User: The target is the DUF2635 domain-containing protein from Laribacter hongkongensis.

Target sequence: MKTILVIAAPGRVVPQLDLTRVITDAEAVEVPAHTWYLRHLRSGDLLPAEAGDKPAATQPATKRRKGA

Starting antibody Fv, with heavy and light chains each numbered sequentially: VH: QVQLVQSGAEVKKPGSSVKVSCKASGGTLRNVEISWVRQAPGQGLEWMGGIIPIYDVINYAQKFQGRVTITADESTSTAYMELSSLRSEDTAVYYCARQRLGRRRGDPDIIWGQGTMVTVSS VL: DIQMTQSPSTLSASVGDRVTITCRASQSVDDDLAWYQQKPGKAPKLLIYKASSLQSGVPSRFSGSGSGTEFTLTISSLQPDDFATYYCQQDFSLPLTFGGGTKVEIK

Structure prediction before any mutation:
Amino acid sequence: MKTILVIAAPGRVVPQLDLTRVITDAEAVEVPAHTWYLRHLRSGDLLPAEAGDKPAATQPATKRRKGA
Amino acid sequence: QVQLVQSGAEVKKPGSSVKVSCKASGGTLRNVEISWVRQAPGQGLEWMGGIIPIYDVINYAQKFQGRVTITADESTSTAYMELSSLRSEDTAVYYCARQRLGRRRGDPDIIWGQGTMVTVSS
Amino acid sequence: DIQMTQSPSTLSASVGDRVTITCRASQSVDDDLAWYQQKPGKAPKLLIYKASSLQSGVPSRFSGSGSGTEFTLTISSLQPDDFATYYCQQDFSLPLTFGGGTKVEIK
Repeated sequence: MKTILVIAAPGRVVPQLDLTRVITDAEAVEVPAHTWYLRHLRSGDLLPAEAGDKPAATQPATKRRKGA
Repeated sequence: QVQLVQSGAEVKKPGSSVKVSCKASGGTLRNVEISWVRQAPGQGLEWMGGIIPIYDVINYAQKFQGRVTITADESTSTAYMELSSLRSEDTAVYYCARQRLGRRRGDPDIIWGQGTMVTVSS
Repeated sequence: DIQMTQSPSTLSASVGDRVTITCRASQSVDDDLAWYQQKPGKAPKLLIYKASSLQSGVPSRFSGSGSGTEFTLTISSLQPDDFATYYCQQDFSLPLTFGGGTKVEIK
């Protein structure tokens, strides 16, 4: 199955198919082109992302590290 | 504004193929899904399949699997639907429709082409 | 496949009437339900998306409600321009499917 790169819309969290992981608005995730993710693209809960486009995942790594 | 302009009406013989084009004028095929929907005379709307060009993701309704081919050409902002092994039951108006994907907090921005009449007759 | 069942299939009404059209899905589509208006010889026109959101440029007399499996399109005061055929469509899962249509005719 082909894969697609997606990111959650601002303030949204979308479960991945395995239910142990989620897609957040902070990081783009590569997922299968499964009807579940396509549905969320149509509803607007997920946004398309491209390899050349850098969504929130291109933010400085310091946002990822909260500790000292 | 973006408009979808479809190719002209066609008259086809049974067993042949038809390829309908759908050009996005004033816009691109980025971040959209292009769907193909047909409507036989006096009948309802029937989804045939769709394509998401930036991902090259193509899906077909099971009824048309094996007879329909949907493609897109980003350089010309044009999507295509080809239906093969035509039968009289394939006589219909064929529409393309564009929905924007992942609207960053907005409506789906759906736009329909004007329709293409395909008549299949002996 | 999710079947979409519309009722009634035909509805006769007068200008000024309140019109209600129902759409039922064979399984839950959450709120991923759209309503379209179609006039003869024309492409469908989107009225309502996400079950209840009014598309830009659509008169406020149109409204949608419902979620899951049962949905309603309401025209609060029918106008001459509203005599048309109406379709619901789910975009929850593939294949995308339409209801059979409801033709609204002049009484």

Advisor: All structures and binding changes here are computer predictions, not laboratory measurements.

User: What does heavy Y55W, in CDR-H2, do?

Advisor: It scores above the starting antibody and becomes the working design. The tyrosine rests against target I4 and P48 and hydrogen-bonds to the backbone of target L5. Tryptophan gives up that bond but keeps the packing and also reaches target L41. Its larger ring probably covers this hydrophobic patch more fully.

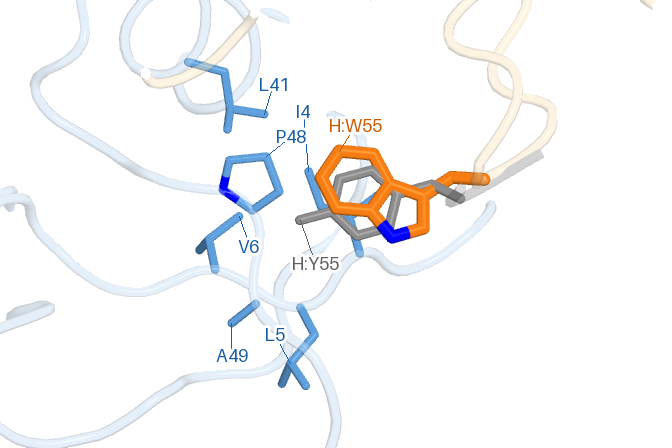
Heavy Y55W near target I4, L5, L41 and P48, with the old side chain gray, the new one orange and target residues blue. The close-ups each come from a single predicted structure, whose polar contacts are dashed; a bond that most other predictions lack is treated as absent in the text.

User: How about light D32N, in CDR-L1?

Advisor: This scores about level with the working design, so light D32 stays. Its salt bridge to target R39 becomes simple packing with the neutral asparagine, and light D30 loses its bridge to R39 too. The backbone of light F92 gains a hydrogen bond to that arginine, which may compensate.

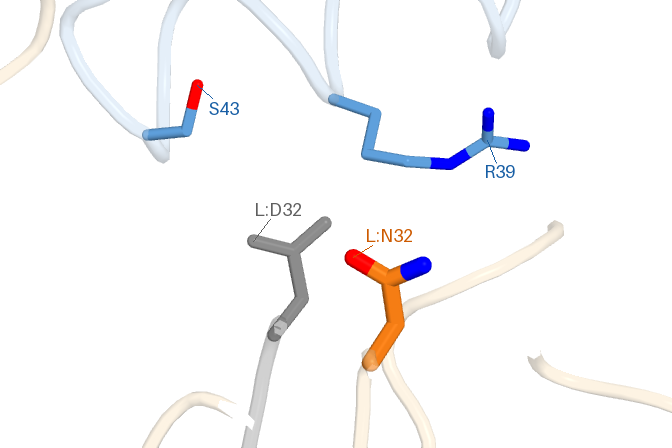
Light D32N beside target R39 and S43.

User: And the same exchange in CDR-H3, heavy D107N?

Advisor: That scores above the working design and is carried forward with heavy W55. Neither aspartate nor asparagine makes a lasting contact with the target here, so the contacts don't explain the gain. Removing the charge might affect the loop's shape or electrostatics.

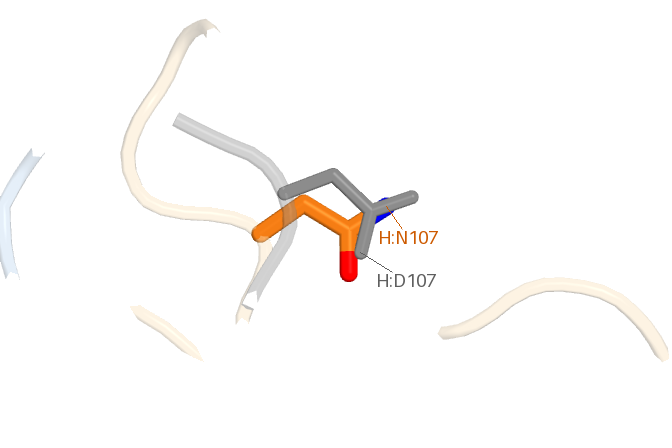
Heavy D107N, with no target residue near enough to show.

User: What happens with light L94T, in CDR-L3?

Advisor: It scores above the working design, which now takes on light T94 as well. The leucine's backbone hydrogen-bonds to target T35, whereas threonine only grazes target T35 and R42. Nearby, light L96 begins to pack against R42. The smaller side chain may let the loop settle more favorably around that arginine.

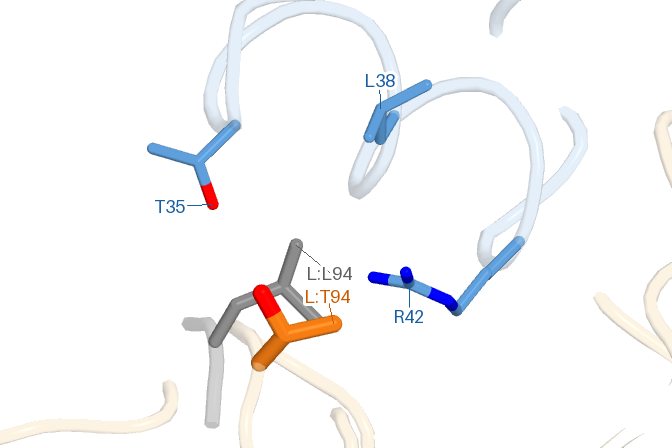
Light L94T with target T35, L38 and R42.

User: What if CDR-H2 gets a serine, heavy W55S?

Advisor: The result scores far below the working design, and tryptophan is kept. Where its ring spans target I4, L41 and P48, serine reaches only I4. The light D32 salt bridge to target R39 and light D91 packing on target R42 also disappear. A small polar group probably leaves too much of the hydrophobic patch uncovered.

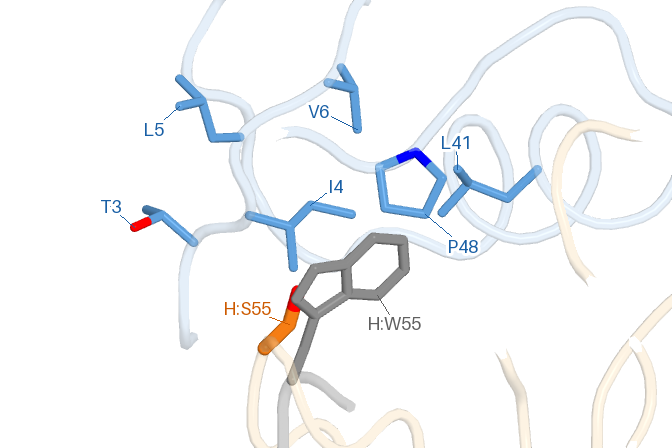
Heavy W55S facing target I4, L41 and P48.

User: How does light L96A, in CDR-L3, fare?

Advisor: It scores below the working design, so leucine remains. Alanine loses the leucine's packing against target R42, and light D30 and D32 lose their salt bridges to target R39. Since those bridges also vanish with light D32N at no clear cost, the missing packing is the likelier cause, though this design doesn't separate the effects.

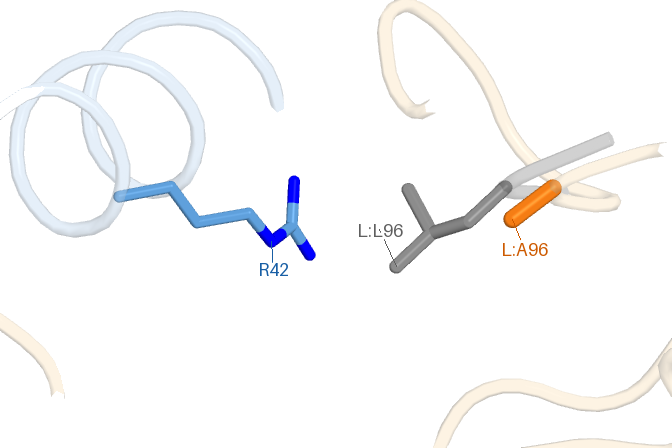
Light L96A next to target R42.

User: Does light D30E, in CDR-L1, change anything?

Advisor: It scores about the same as the working design and isn't adopted. Both aspartate and glutamate form a salt bridge with target R39. The flexible arginine can presumably accommodate an acid of either length.

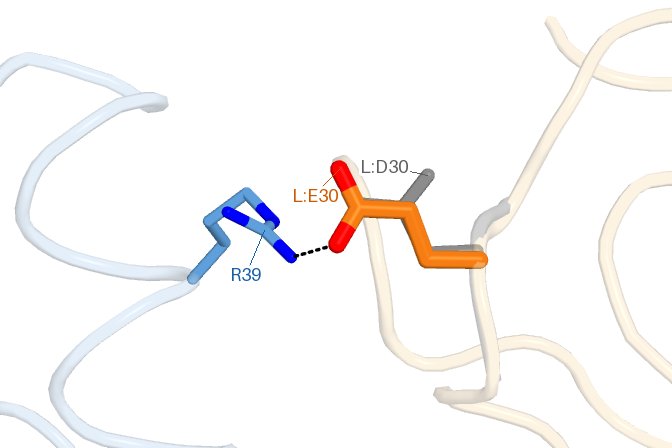
Light D30E alongside target R39.

User: What about heavy N31G, in CDR-H1?

Advisor: The design scores on a par with the working design, which keeps its asparagine. Heavy N31 lies against target P48, while glycine hardly reaches it. That contact seems to add little, perhaps because heavy W55 also covers the proline.

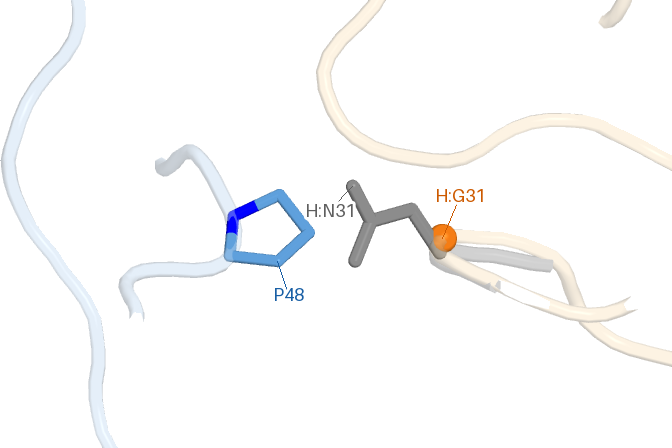
Heavy N31G near target P48.

User: And a glycine in CDR-H3, heavy R105G?

Advisor: It scores roughly even with the working design, so heavy R105 stays. Arginine and glycine alike only brush target S43. Removing the whole side chain and its charge has no clear effect, suggesting that neither contributes much.

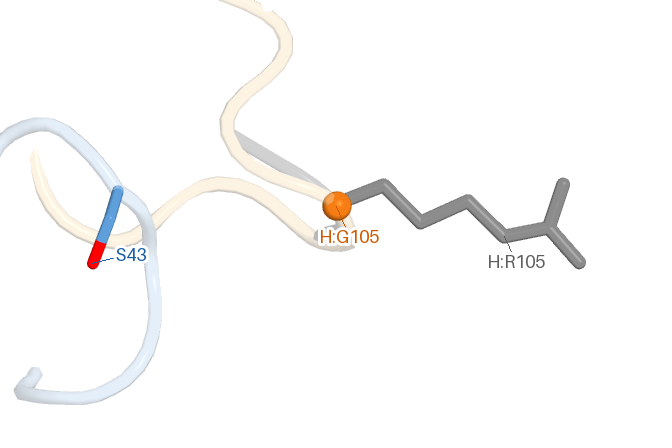
Heavy R105G beside target S43.

User: What comes of heavy L101E, in the same loop?

Advisor: This one scores far below the working design and is dropped. Leucine nestles against target L41 and R42, but glutamate finds no stable contact. The backbone hydrogen bond between heavy G102 and target L41 goes, as does light D91 packing on target R42, although heavy W55 picks up target L5. A charged group is costly to bury against nonpolar atoms, which probably pulls this stretch of the loop away.

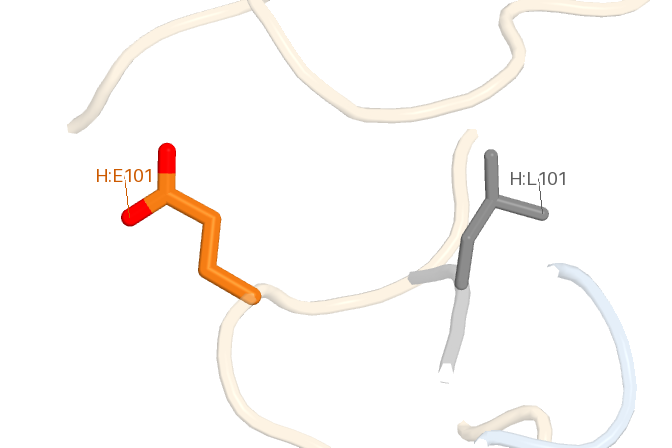
Heavy L101E, with the old binder laid onto the new pose and no target residue close enough to draw.

User: How does heavy E33K, in CDR-H1, turn out?

Advisor: It scores far below the working design, so glutamate is retained. Heavy E33 forms a salt bridge with target R42, and lysine would put a positive charge opposite that arginine. Repulsion is a reasonable inference, but the prediction cannot place this variant reliably on the target, so its contacts are unknown.

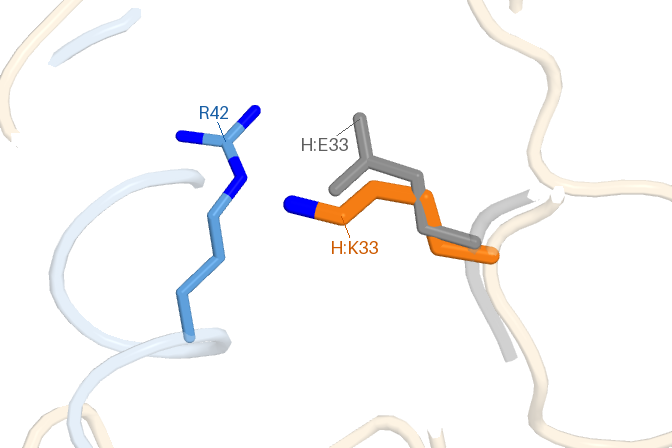
Heavy E33K laid onto the earlier design's pose, with target R42.

User: What does heavy R105K do in CDR-H3?

Advisor: Lysine scores about level with the working design and isn't taken up. It preserves the positive charge and, like arginine, makes only glancing contact with target S43. That agrees with the indifference to glycine here.

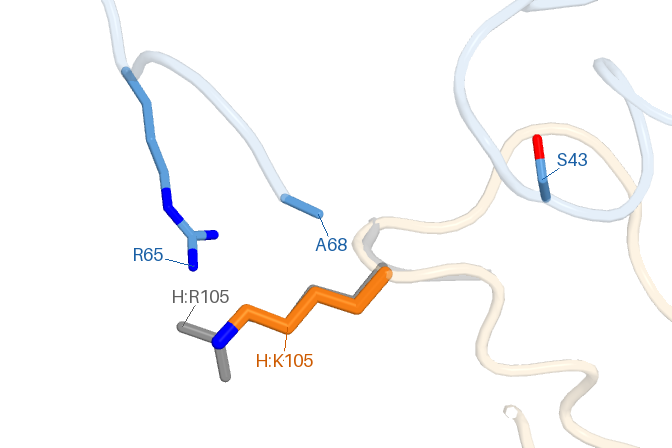
Heavy R105K with target S43, R65 and A68.

User: And heavy V57T, in CDR-H2?

Advisor: It scores far below the working design, and valine stays. Valine packs against target A33, whereas threonine merely skims target I4, A33 and L38. The side chains are similar in shape, but threonine has a hydroxyl in place of a methyl. These nonpolar neighbors probably offer that hydroxyl nothing to replace its hydrogen bonds with water.

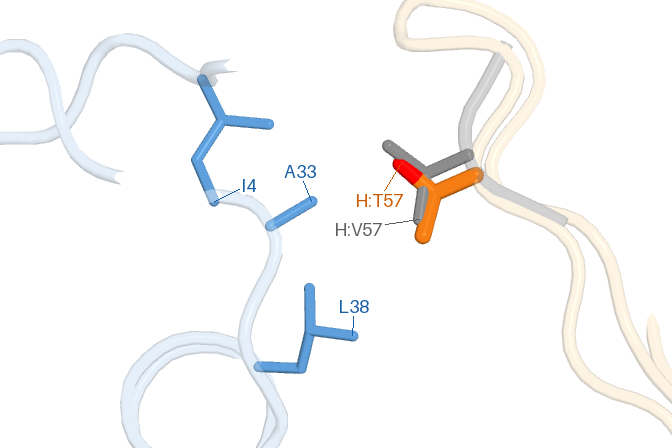
Heavy V57T among target I4, A33 and L38.

User: What is the effect of heavy G106A, in CDR-H3?

Advisor: The design scores below the working design and is set aside. Glycine makes a backbone-to-backbone hydrogen bond with target S43, while alanine has no persistent target contact. Light D91 also comes off target R42. Glycine can adopt backbone angles that are difficult for other residues, so the added methyl may distort the loop.

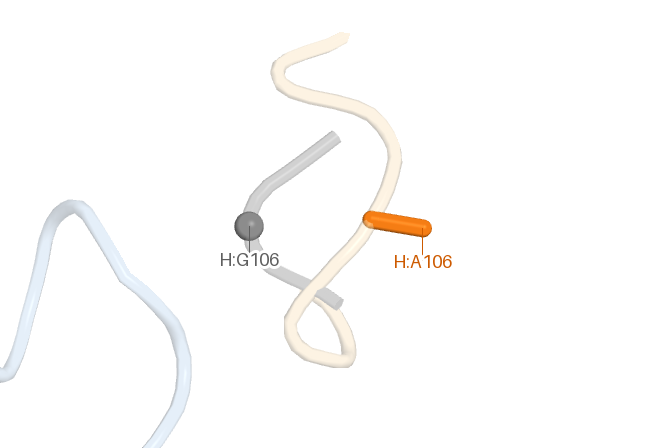
Heavy G106A, with the old binder overlaid on the new pose and no target residue within drawing range.

User: How about light S93R, in CDR-L3?

Advisor: It scores much the same as the working design, so serine is kept. Serine lightly touches target T35 and R42, and arginine only grazes T35. The longer side chain gains no firm partner and may simply point toward solvent.

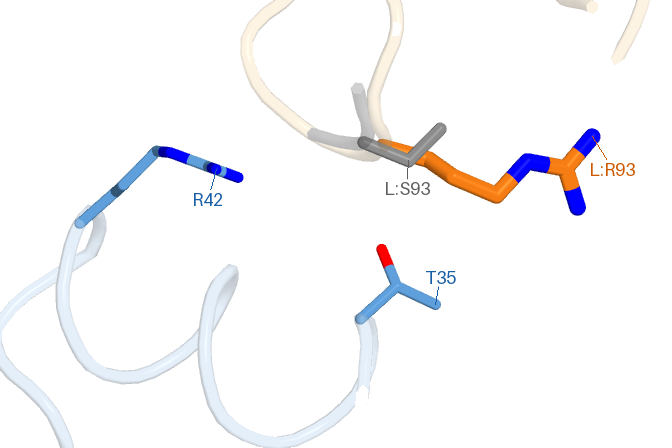
Light S93R near target T35 and R42.

User: What happens with heavy W55V, in CDR-H2?

Advisor: Valine scores far below the working design, leaving tryptophan in place. It holds on to target I4 but loses target L41 and P48, and light D91 no longer packs on target R42. Since nonpolar valine suffers as polar serine does, hydrophobicity alone seems insufficient. The position appears to need the reach of a large ring.

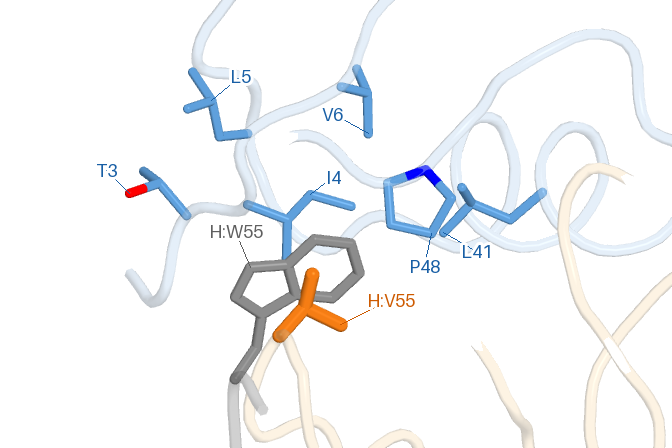
Heavy W55V facing target I4, L41 and P48.

User: And a proline in CDR-H3, heavy R103P?

Advisor: It scores about even with the working design and isn't carried forward. Arginine only brushes target S43 and G44, while proline sits against both and against target R42. Heavy L101 trades target R42 for P48, the heavy G106 bond to target S43 breaks, and light D91 leaves R42. The gains and losses may cancel. This also suggests that the lost bond alone may not explain heavy G106A.

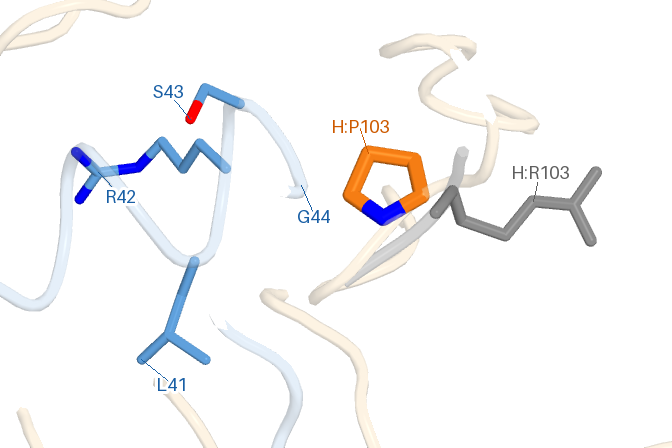
Heavy R103P with target L41, R42, S43 and G44.

User: What does an aromatic residue do in that loop, with heavy R105F?

Advisor: It scores on a par with the working design, so arginine remains. Phenylalanine has the same marginal contact with target S43 as arginine, lysine and glycine. The position seems insensitive to both size and charge.

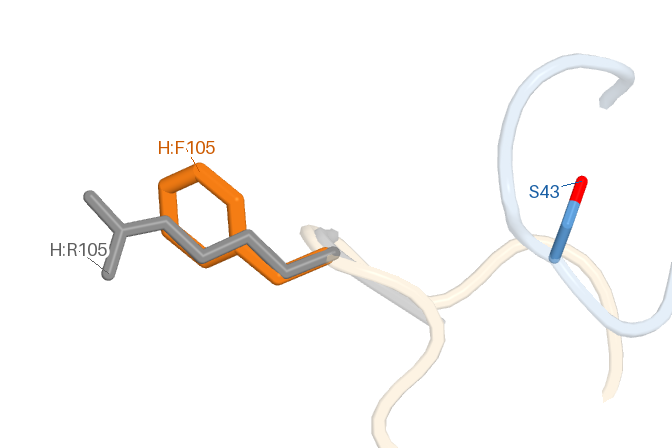
Heavy R105F next to target S43.

User: Which design comes out best overall?

Advisor: The working design with heavy Y55W, heavy D107N and light L94T does. It scores far above the starting antibody, and its interface is predicted with confidence.

Final sequence: VH: QVQLVQSGAEVKKPGSSVKVSCKASGGTLRNVEISWVRQAPGQGLEWMGGIIPIWDVINYAQKFQGRVTITADESTSTAYMELSSLRSEDTAVYYCARQRLGRRRGNPDIIWGQGTMVTVSS VL: DIQMTQSPSTLSASVGDRVTITCRASQSVDDDLAWYQQKPGKAPKLLIYKASSLQSGVPSRFSGSGSGTEFTLTISSLQPDDFATYYCQQDFSTPLTFGGGTKVEIK

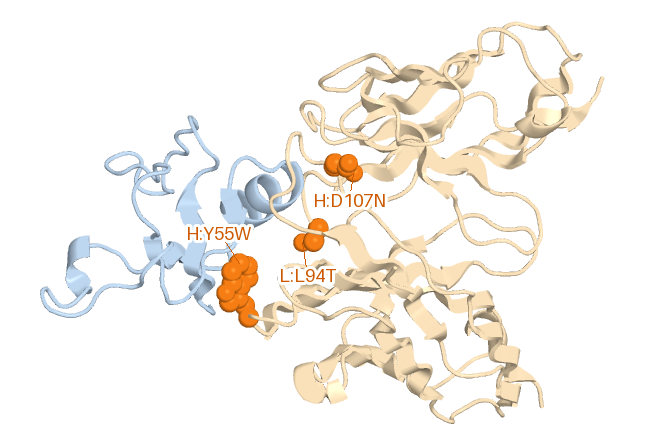
The whole final complex, with the target pale blue, the binder pale orange and side chains that differ from the start as orange spheres.

User: So what does this target want from a binder?

Advisor: The predictions favor broad nonpolar coverage of target I4, A33, L41 and P48. That means a large aromatic at heavy 55, with tryptophan ahead of tyrosine, and hydrophobic side chains such as valine at heavy 57 and leucine at heavy 101. Around target R42, they favor an acid at heavy 33 to pair with the charge, plus leucine packing from light 96.

In supporting positions, the predictions prefer glycine at heavy 106, threonine over leucine at light 94, and asparagine over aspartate at heavy 107, the last for reasons the contacts don't reveal. Light D30 and D32 pair with target R39 but tolerate the conservative substitutions tried. Heavy 31, 103 and 105 and light 93 also accept changes without clear gain or loss.

For predicted binding, the things to avoid are a small side chain at heavy 55, a polar one at heavy 57, an acid at heavy 101, a positive charge at heavy 33, added bulk at heavy 106 and a shortened side chain at light 96.